# Fitting a nanobody to rice germin-like protein 3-1

How does a binder grip a surface where greasy side chains, histidines, charged groups and exposed backbone lie side by side? Burying nonpolar surface is usually favorable, but a polar group stripped of water needs a new partner. This is the problem posed by our site on germin-like protein 3-1 from Oryza sativa subsp. japonica.

The target sequence: DPDLLFDYCVADTAAATAAGAFHLNGLACIDPALARADHFATSALSRATNPAATLYGFNATLTSPAASLPGANAQGLAMARIDLAPGGMAPPHSHPRASEAALVLSGSVLVGFADTSYRLYTQLLRAGEAFVFPRAMVHFLYNMDTAAPAVVLSGLNSQSPGAQLVPFSAFRTEPRLPDEVLKKAFKITGQDVQRIQKHLGGL

The starting nanobody: EVQLVESGGGLVQPGRSLTLSCAASGSTSSNDTMGWYRQAPGKQRELVAAIKNERINYADSVKGRFTISRDNAKNSIYLQMNSLRPEDTALYYCARLVKNWFSLLYWGQGTQVTVSS

Modelled complex:
Amino acid sequence: DPDLLFDYCVADTAAATAAGAFHLNGLACIDPALARADHFATSALSRATNPAATLYGFNATLTSPAASLPGANAQGLAMARIDLAPGGMAPPHSHPRASEAALVLSGSVLVGFADTSYRLYTQLLRAGEAFVFPRAMVHFLYNMDTAAPAVVLSGLNSQSPGAQLVPFSAFRTEPRLPDEVLKKAFKITGQDVQRIQKHLGGL
Amino acid sequence: EVQLVESGGGLVQPGRSLTLSCAASGSTSSNDTMGWYRQAPGKQRELVAAIKNERINYADSVKGRFTISRDNAKNSIYLQMNSLRPEDTALYYCARLVKNWFSLLYWGQGTQVTVSS
């Protein structure tokens, strides 16, 4: 039966951490009689982070049924808080398993996505304004303000959206892509490959 | 929340030694890659040393003089800096590559090392 037969499935976080378990489409549920209101609530997104302490000047906190929000298990959604330092950026990236609706809580943020025809759609958002990143499209968020931070709240239509940053998919895989693949793909020299890999903080 | 706390910086004379420490807190004790970066005034931040499991990588400019080590029980790394030179003067950052949603590189606040007569 593809429809849910019960009102909720509060994640059994102890079973989720058990060795050897693989859960393709969600986590095991606790006994429904044990559900509590605090299973459906979280403060994980209420605190500012320090995005300046990251490579691109951004940091993101995603709700997780395995930890911060067990009541969201099997509900097909997640929320994220994105903090952008002055001049900070969530670089071009994709969420392979989700669409994302972004709402600016404070500051101003340039957002955009590229479709499969390589058309770019951008918009400058101010507080209270929203933008949709269609499922799996490469997109970015950029705080052009060099003095003030920005905060974005997003909803995503998967409890496990995934993330692939374009620079990391190209230059920070483990093991690394062969140099010849990168040289041909980007039309750059081996010296350029090494320089880019060093700048991206690949340890 | 990932937190990285550096300590051990200071003012030292050329040729002397200094040991930097970094403690990671607020996250799992997984096998995240950790390392040290430094930034001199007017220059870009550069890798000094990194440690991932048993593999260690050093910048050419410090090889043979600096040693990185890791204490997994304390979730800490150390940088032993010998034969310090004025060119080593910089703000030294502990860095951690966290395997989470975006797998970002995180930095501490930094500890100042000044090498001068």

All structures and binding effects here are computed and await experimental testing. Numbering is sequential along each chain and follows no antibody scheme.

In the starting model, the binder's CDR3 loop sets Trp101 and Phe102 against target residues including Ala60, His95 and Ala163. CDR1, CDR2 and the framework meet the target's last residue, Leu203. Each mutant is compared with the baseline, the best design so far.

## T33P, M34A and S103Q

What happens when T33P and M34A in CDR1 accompany S103Q in CDR3? The combination is predicted to be beneficial and becomes the baseline. Proline keeps threonine's contact with target Leu203, which alanine now grazes. Glutamine gives up a backbone hydrogen bond to target Arg172 and only brushes that residue and Phe168. These modest changes do not explain the gain.

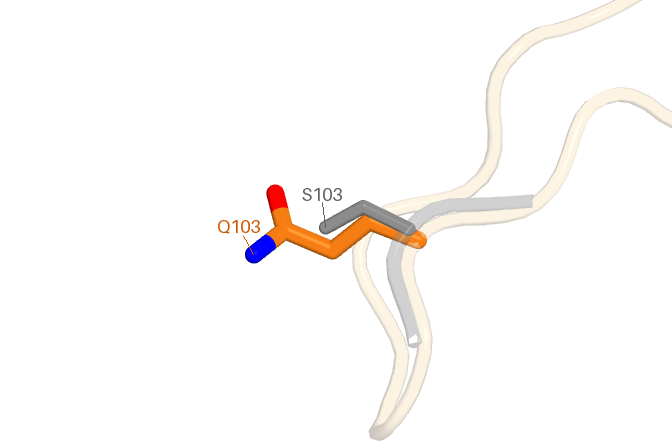
S103Q has no target residue near enough to draw; close-ups show old side chains in gray, new ones in orange and target residues in blue. Dashes in these pictures mark polar contacts in a single prediction; the text follows the consensus of the predictions, so the two can differ.

## N31S, P33S and A34S

How does CDR1 fare with three serines, N31S, P33S and A34S? This mutant is predicted to be slightly deleterious. Position 31 still has no steady partner, and the other two keep their contacts with target Leu203. Binder Lys52, Tyr106 and Trp107 each lose some packing, so the cost may be indirect.

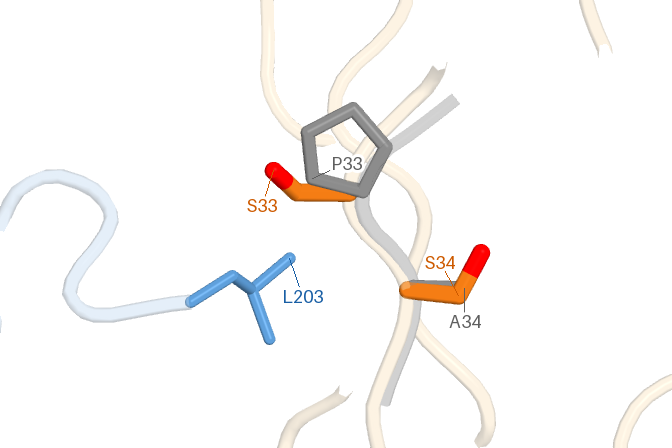
P33S and A34S beside target Leu203.

## L97W, W101N and L104W

What if L97W, W101N and L104W redistribute tryptophan along CDR3? The result is predicted to be strongly deleterious. In the baseline, binder Trp101 nestles among target Ala60, Leu62, Ala80, His95, Leu156, Pro161 and Ala163. Small, polar asparagine probably cannot fill that pocket, though the new tryptophans might also crowd the target near Arg172 and Phe58. The mutant cannot be placed reliably, so its contacts are unknown.

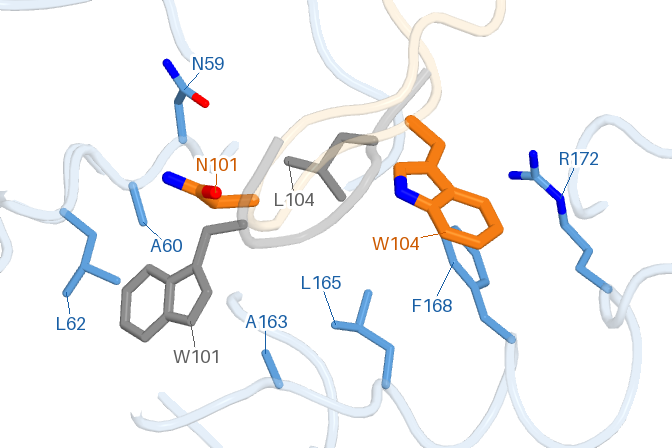
W101N and L104W with target residues including Ala60, Leu62 and Ala163.

## P33T, F102M and Q103G

What follows from P33T in CDR1 with F102M and Q103G in CDR3? The net effect is predicted to be neutral, and the baseline stands. Flexible, nonpolar methionine retains phenylalanine's contacts with target Phe58, His93, Ala163 and Leu165, but loses Ala60 and His95. Glycine restores the backbone hydrogen bond to target Arg172, while threonine stays against Leu203. Gains and losses may cancel.

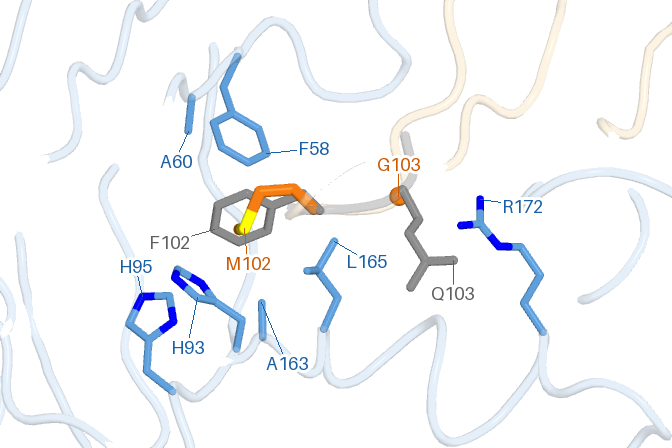
F102M and Q103G with target residues including Phe58, His93 and Arg172.

## Y106T

How much does the CDR3 ring removed by Y106T matter? The substitution is predicted to be neutral and is not kept. Tyrosine lies against target Thr54 and Asn59, hydrogen bonding to the latter, whereas threonine only skims Ala53. The ring's contacts therefore seem dispensable.

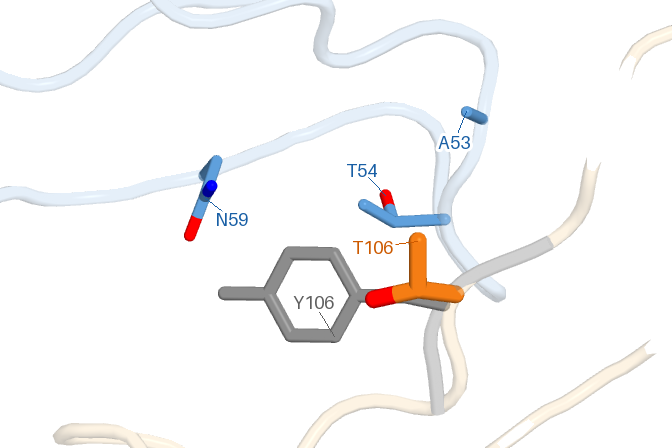
Y106T near target Ala53, Thr54 and Asn59.

## Y106L

And what about leucine at the same position, Y106L? It is predicted to be deleterious. Leucine trades tyrosine's contacts for packing against target Ala53, and binder Lys52 loses its salt bridge to target Glu174. Tyrosine and threonine both carry a hydroxyl, so this partly polar patch may suit a side chain with some polarity.

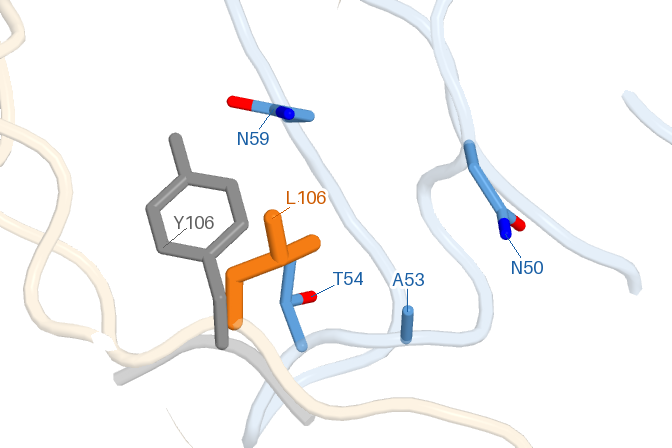
Y106L near target Asn50, Ala53, Thr54 and Asn59.

## N31S, A34T and Q103L

Where do N31S and A34T in CDR1, with Q103L in CDR3, take us? Together they are predicted to be beneficial, and all three enter the baseline. Leucine settles against target Phe168, which glutamine only brushed, while contacts at positions 31 and 34 are unchanged. Covering an aromatic ring with hydrocarbon is a plausible gain, although this mutant does not isolate it.

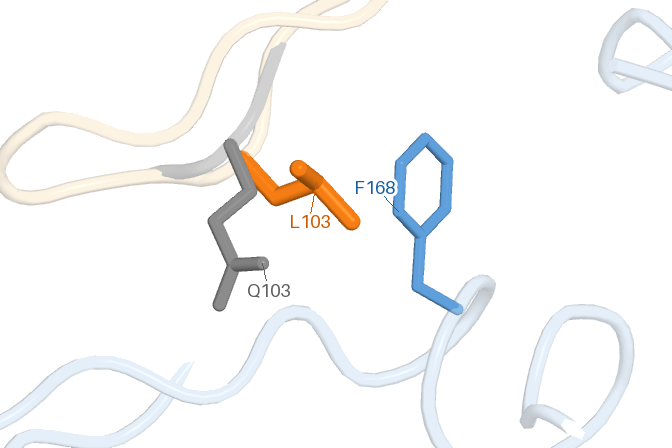
Q103L beside target Phe168.

## P33F

What does an aromatic ring do in CDR1, as in P33F? Its effect is predicted to be neutral, so proline stays. Phenylalanine rests against target Gly201 and Leu203, where proline in this baseline only grazes Leu203. However, binder Tyr37 loses its packing on those same residues, suggesting that one ring merely takes over from another.

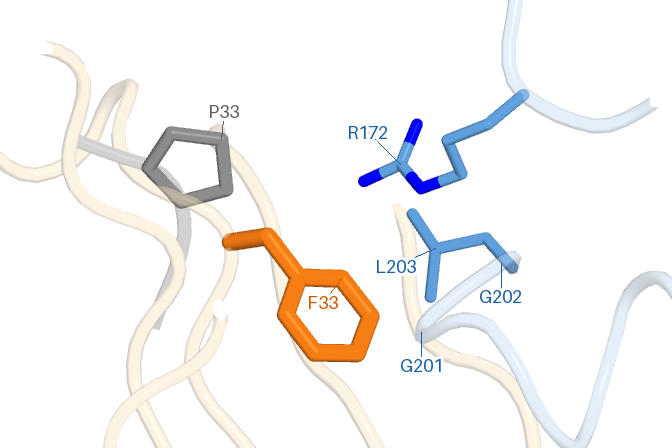
P33F with target Arg172, Gly201, Gly202 and Leu203.

## T34S, K52R and V98A

How do three conservative substitutions, T34S, K52R and V98A, one in each CDR, add up? They are predicted to be neutral and are left behind. Like lysine, arginine pairs with target Glu174 and hydrogen bonds to the Leu203 backbone, though its positive charge now lies near Arg172 as well as Arg176. Positions 34 and 98 make little or no contact either way.

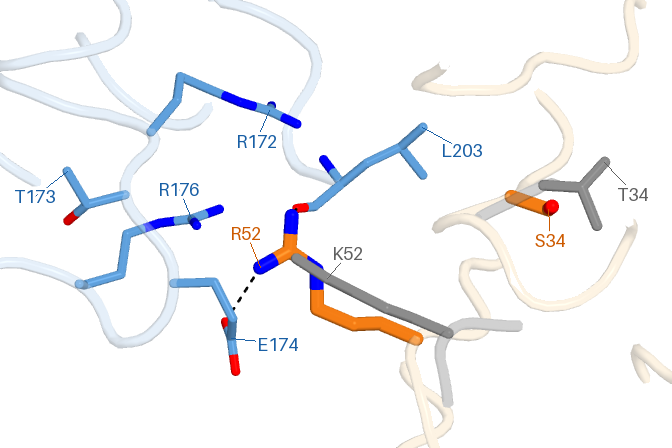
K52R and T34S with target residues including Glu174, Arg176 and Leu203.

## P33G, K52R and L103V

What if K52R comes instead with P33G in CDR1 and L103V in CDR3? This set is predicted to be deleterious. Valine is shorter than leucine and scarcely reaches target Phe168 and Leu165. Glycine still grazes target Leu203 but may loosen CDR1. Since arginine was tolerated in the previous mutant, these two are the likelier causes, although here it also forms no salt bridge with target Glu174.

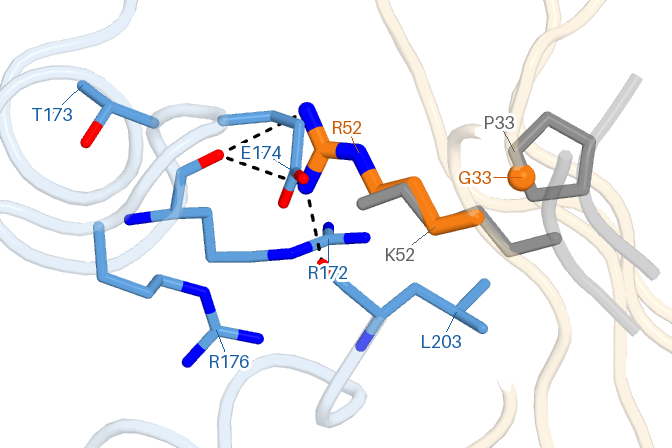
K52R and P33G with target residues including Arg172, Glu174 and Leu203.

## W101Q, L103F and L104H

How does CDR3 respond to W101Q, L103F and L104H? The mutant is predicted to be deleterious. Glutamine touches target Leu62 and hydrogen bonds to Ser160, abandoning most of tryptophan's pocket. The binder shifts, bringing its Phe103 against target Phe58, Leu165 and Phe168, and its His104 against target Thr61. The new contacts apparently fail to repay the lost nonpolar burial.

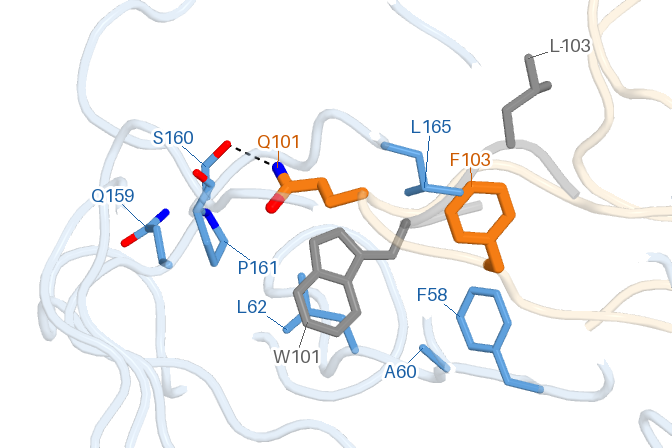
W101Q and L103F with target residues including Phe58, Leu62 and Ser160.

## P33T, R55K and N57K

What comes of pairing P33T with two CDR2 lysines, R55K and N57K? The outcome is predicted to be slightly deleterious. Threonine makes fuller contact with target Leu203, and binder Lys55 replaces Lys52 as the partner of target Glu174. Position 57, previously without a steady contact, now puts positive charge near target Arg176, a possible source of repulsion.

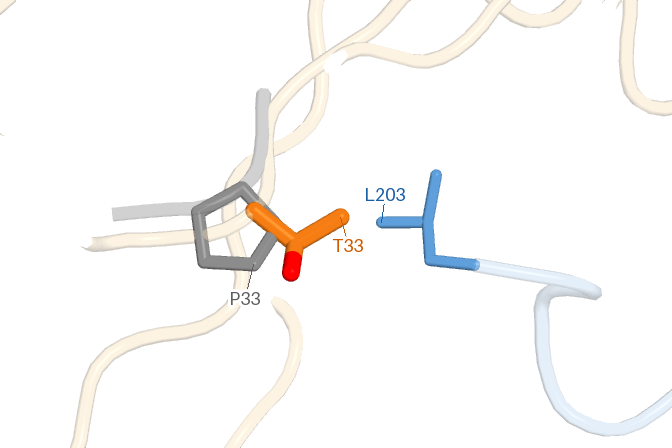
P33T beside target Leu203.

## P33T, T34M and L103S

What happens when P33T, T34M and L103S restore three starting residues? The reversal is predicted to be deleterious. Threonine sits against target Leu203, but methionine finds no steady partner. Serine regains the backbone hydrogen bond to target Arg172 at the expense of packing on Phe168. This fits a preference for nonpolar bulk at position 103, though position 34 may contribute.

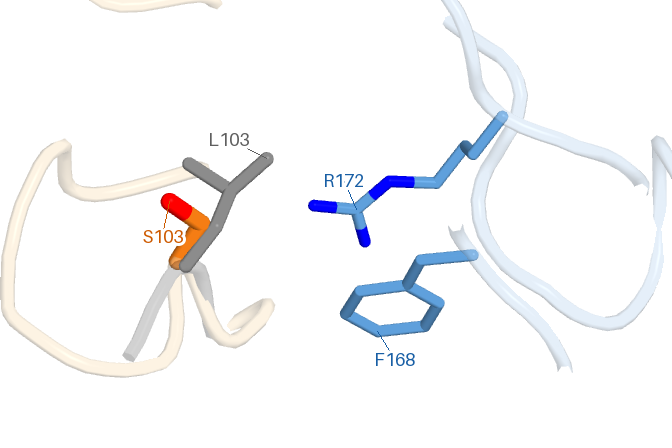
L103S with target Phe168 and Arg172.

## P33T

What does P33T do by itself? It is predicted to be beneficial and gives us a new baseline. Threonine turns a glancing contact with target Leu203 into packing. The binder's framework residues Tyr37 and Leu47 pick up target Lys198, while the salt bridge from binder Lys52 disappears. A better fit around the target's tail may explain the gain. It also suggests that the accompanying substitutions caused the previous two losses.

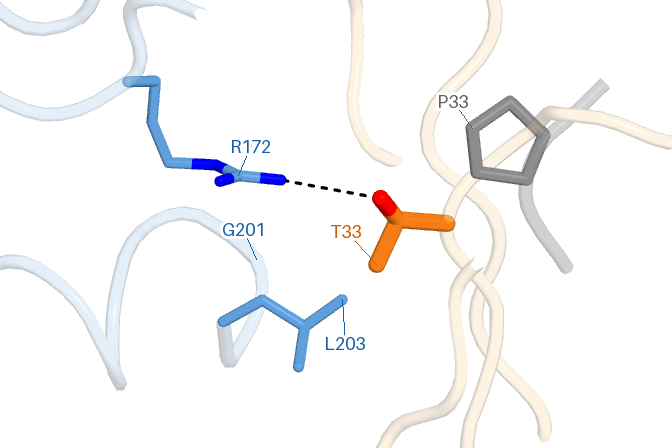
P33T with target Arg172, Gly201 and Leu203.

## W101Y

How does a smaller aromatic ring, W101Y, compare in CDR3? The exchange is predicted to be neutral, and tryptophan is retained. Tyrosine covers less of the pocket but keeps target Leu62, His95 and Ala163, along with the hydrogen bond to the Gly162 backbone. An added hydrogen bond to target His95 may offset the lost packing.

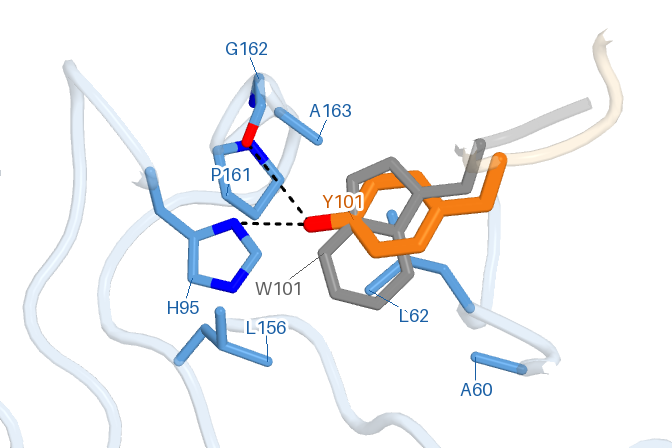
W101Y with target residues including Leu62, His95, Gly162 and Ala163.

## F102Y

What does adding a hydroxyl next door, through F102Y, change? This too is predicted to be neutral, leaving the baseline as it is. The ring keeps target Phe58, Ala60 and Leu165 but leaves His93, His95 and Ala163. New hydrogen bonds to target Asn59 and the Ala60 backbone appear to compensate.

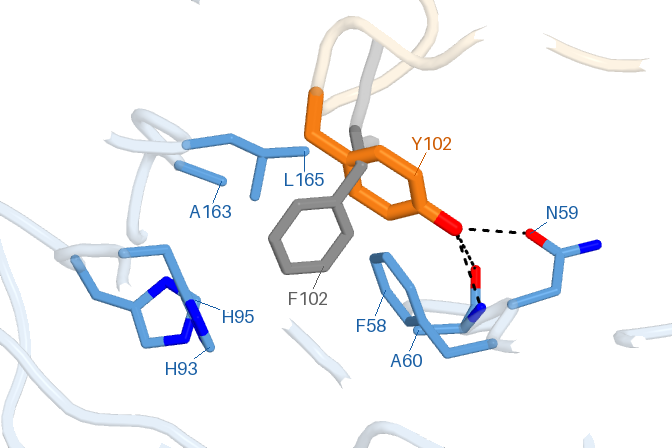
F102Y with target residues including Phe58, Asn59, Ala60 and His93.

## R55K, N57K and F102M

What if R55K and N57K in CDR2 join F102M in CDR3? This combination is predicted to be strongly deleterious. The lysines preserve this baseline's salt bridge to target Glu174 and hydrogen bond to the Gly202 backbone, while methionine loses target Ala60, His95 and Ala163. Methionine appeared earlier in a neutral mutant and the lysines in a slightly deleterious one. Their costs may compound, but the contacts do not fully explain so large a drop.

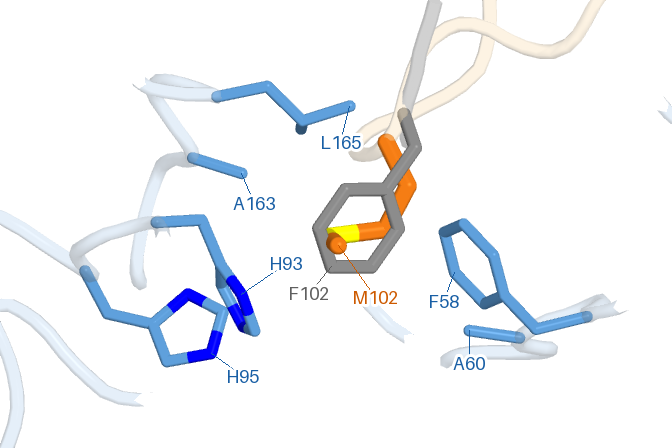
F102M with target residues including Phe58, Ala60, His95 and Ala163.

## A50L

What does a larger nonpolar side chain in CDR2, A50L, bring? It is predicted to be deleterious. Alanine fits against target Gly202 and Leu203, whereas leucine meets Gly201 and Leu203. Binder Tyr37 and Asn57 lose hydrogen bonds to the backbone of this tail, suggesting that the extra bulk displaces it.

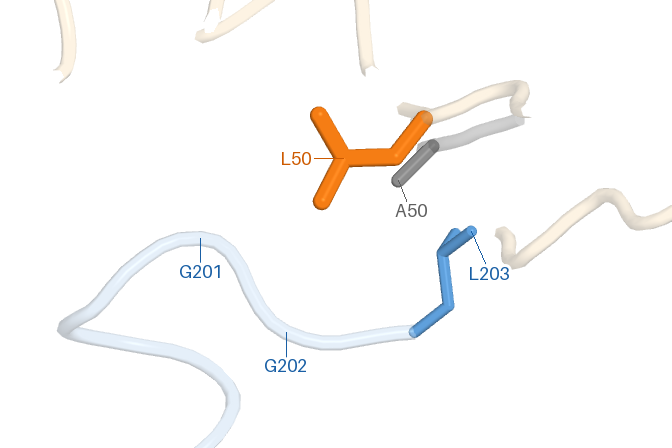
A50L beside target Gly201, Gly202 and Leu203.

## What this target wants from a binder

The best design is the baseline reached with P33T alone. It differs from the start by N31S, M34T and S103L and is predicted to be far better, with moderate confidence in the modelled interface.

Its sequence: EVQLVESGGGLVQPGRSLTLSCAASGSTSSSDTTGWYRQAPGKQRELVAAIKNERINYADSVKGRFTISRDNAKNSIYLQMNSLRPEDTALYYCARLVKNWFLLLYWGQGTQVTVSS

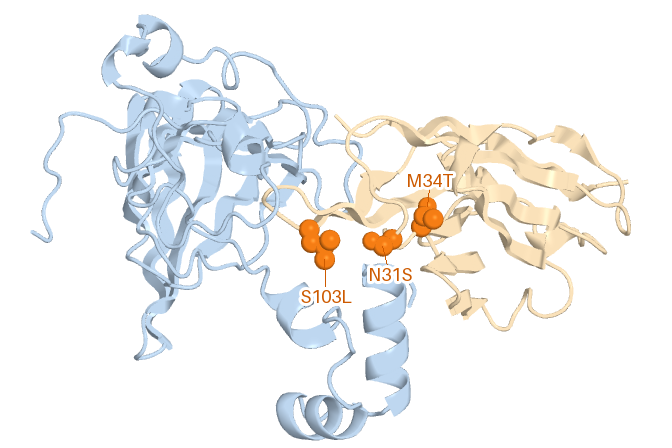
The final complex, with the target in pale blue, the binder in pale orange and side chains that differ from the start as orange spheres.

The predictions favor a largely nonpolar CDR3 at the heart of the interface. Binder Trp101 fills the pocket around target Leu62 and His95, and binder Phe102 lies against target Phe58 and Leu165. Tyrosine is tolerated at either position individually. Leucine at 103 appears well suited to target Phe168, although it is never tested alone. Binder Leu105 and Trp107 add backbone hydrogen bonds to target Leu55 and Ala53, and position 106 between them accepts tyrosine or threonine.

Around the target's tail, the predictions favor compact binder side chains, threonine at 33 and alanine at 50. Binder Tyr37 and Asn57 hydrogen bond to the target backbone there, and binder Arg55 pairs with target Glu174. The models disfavor leucine at 50 or 106, as well as the combinations that put a polar amide at 101, shrink Leu103, or place lysines at both 55 and 57.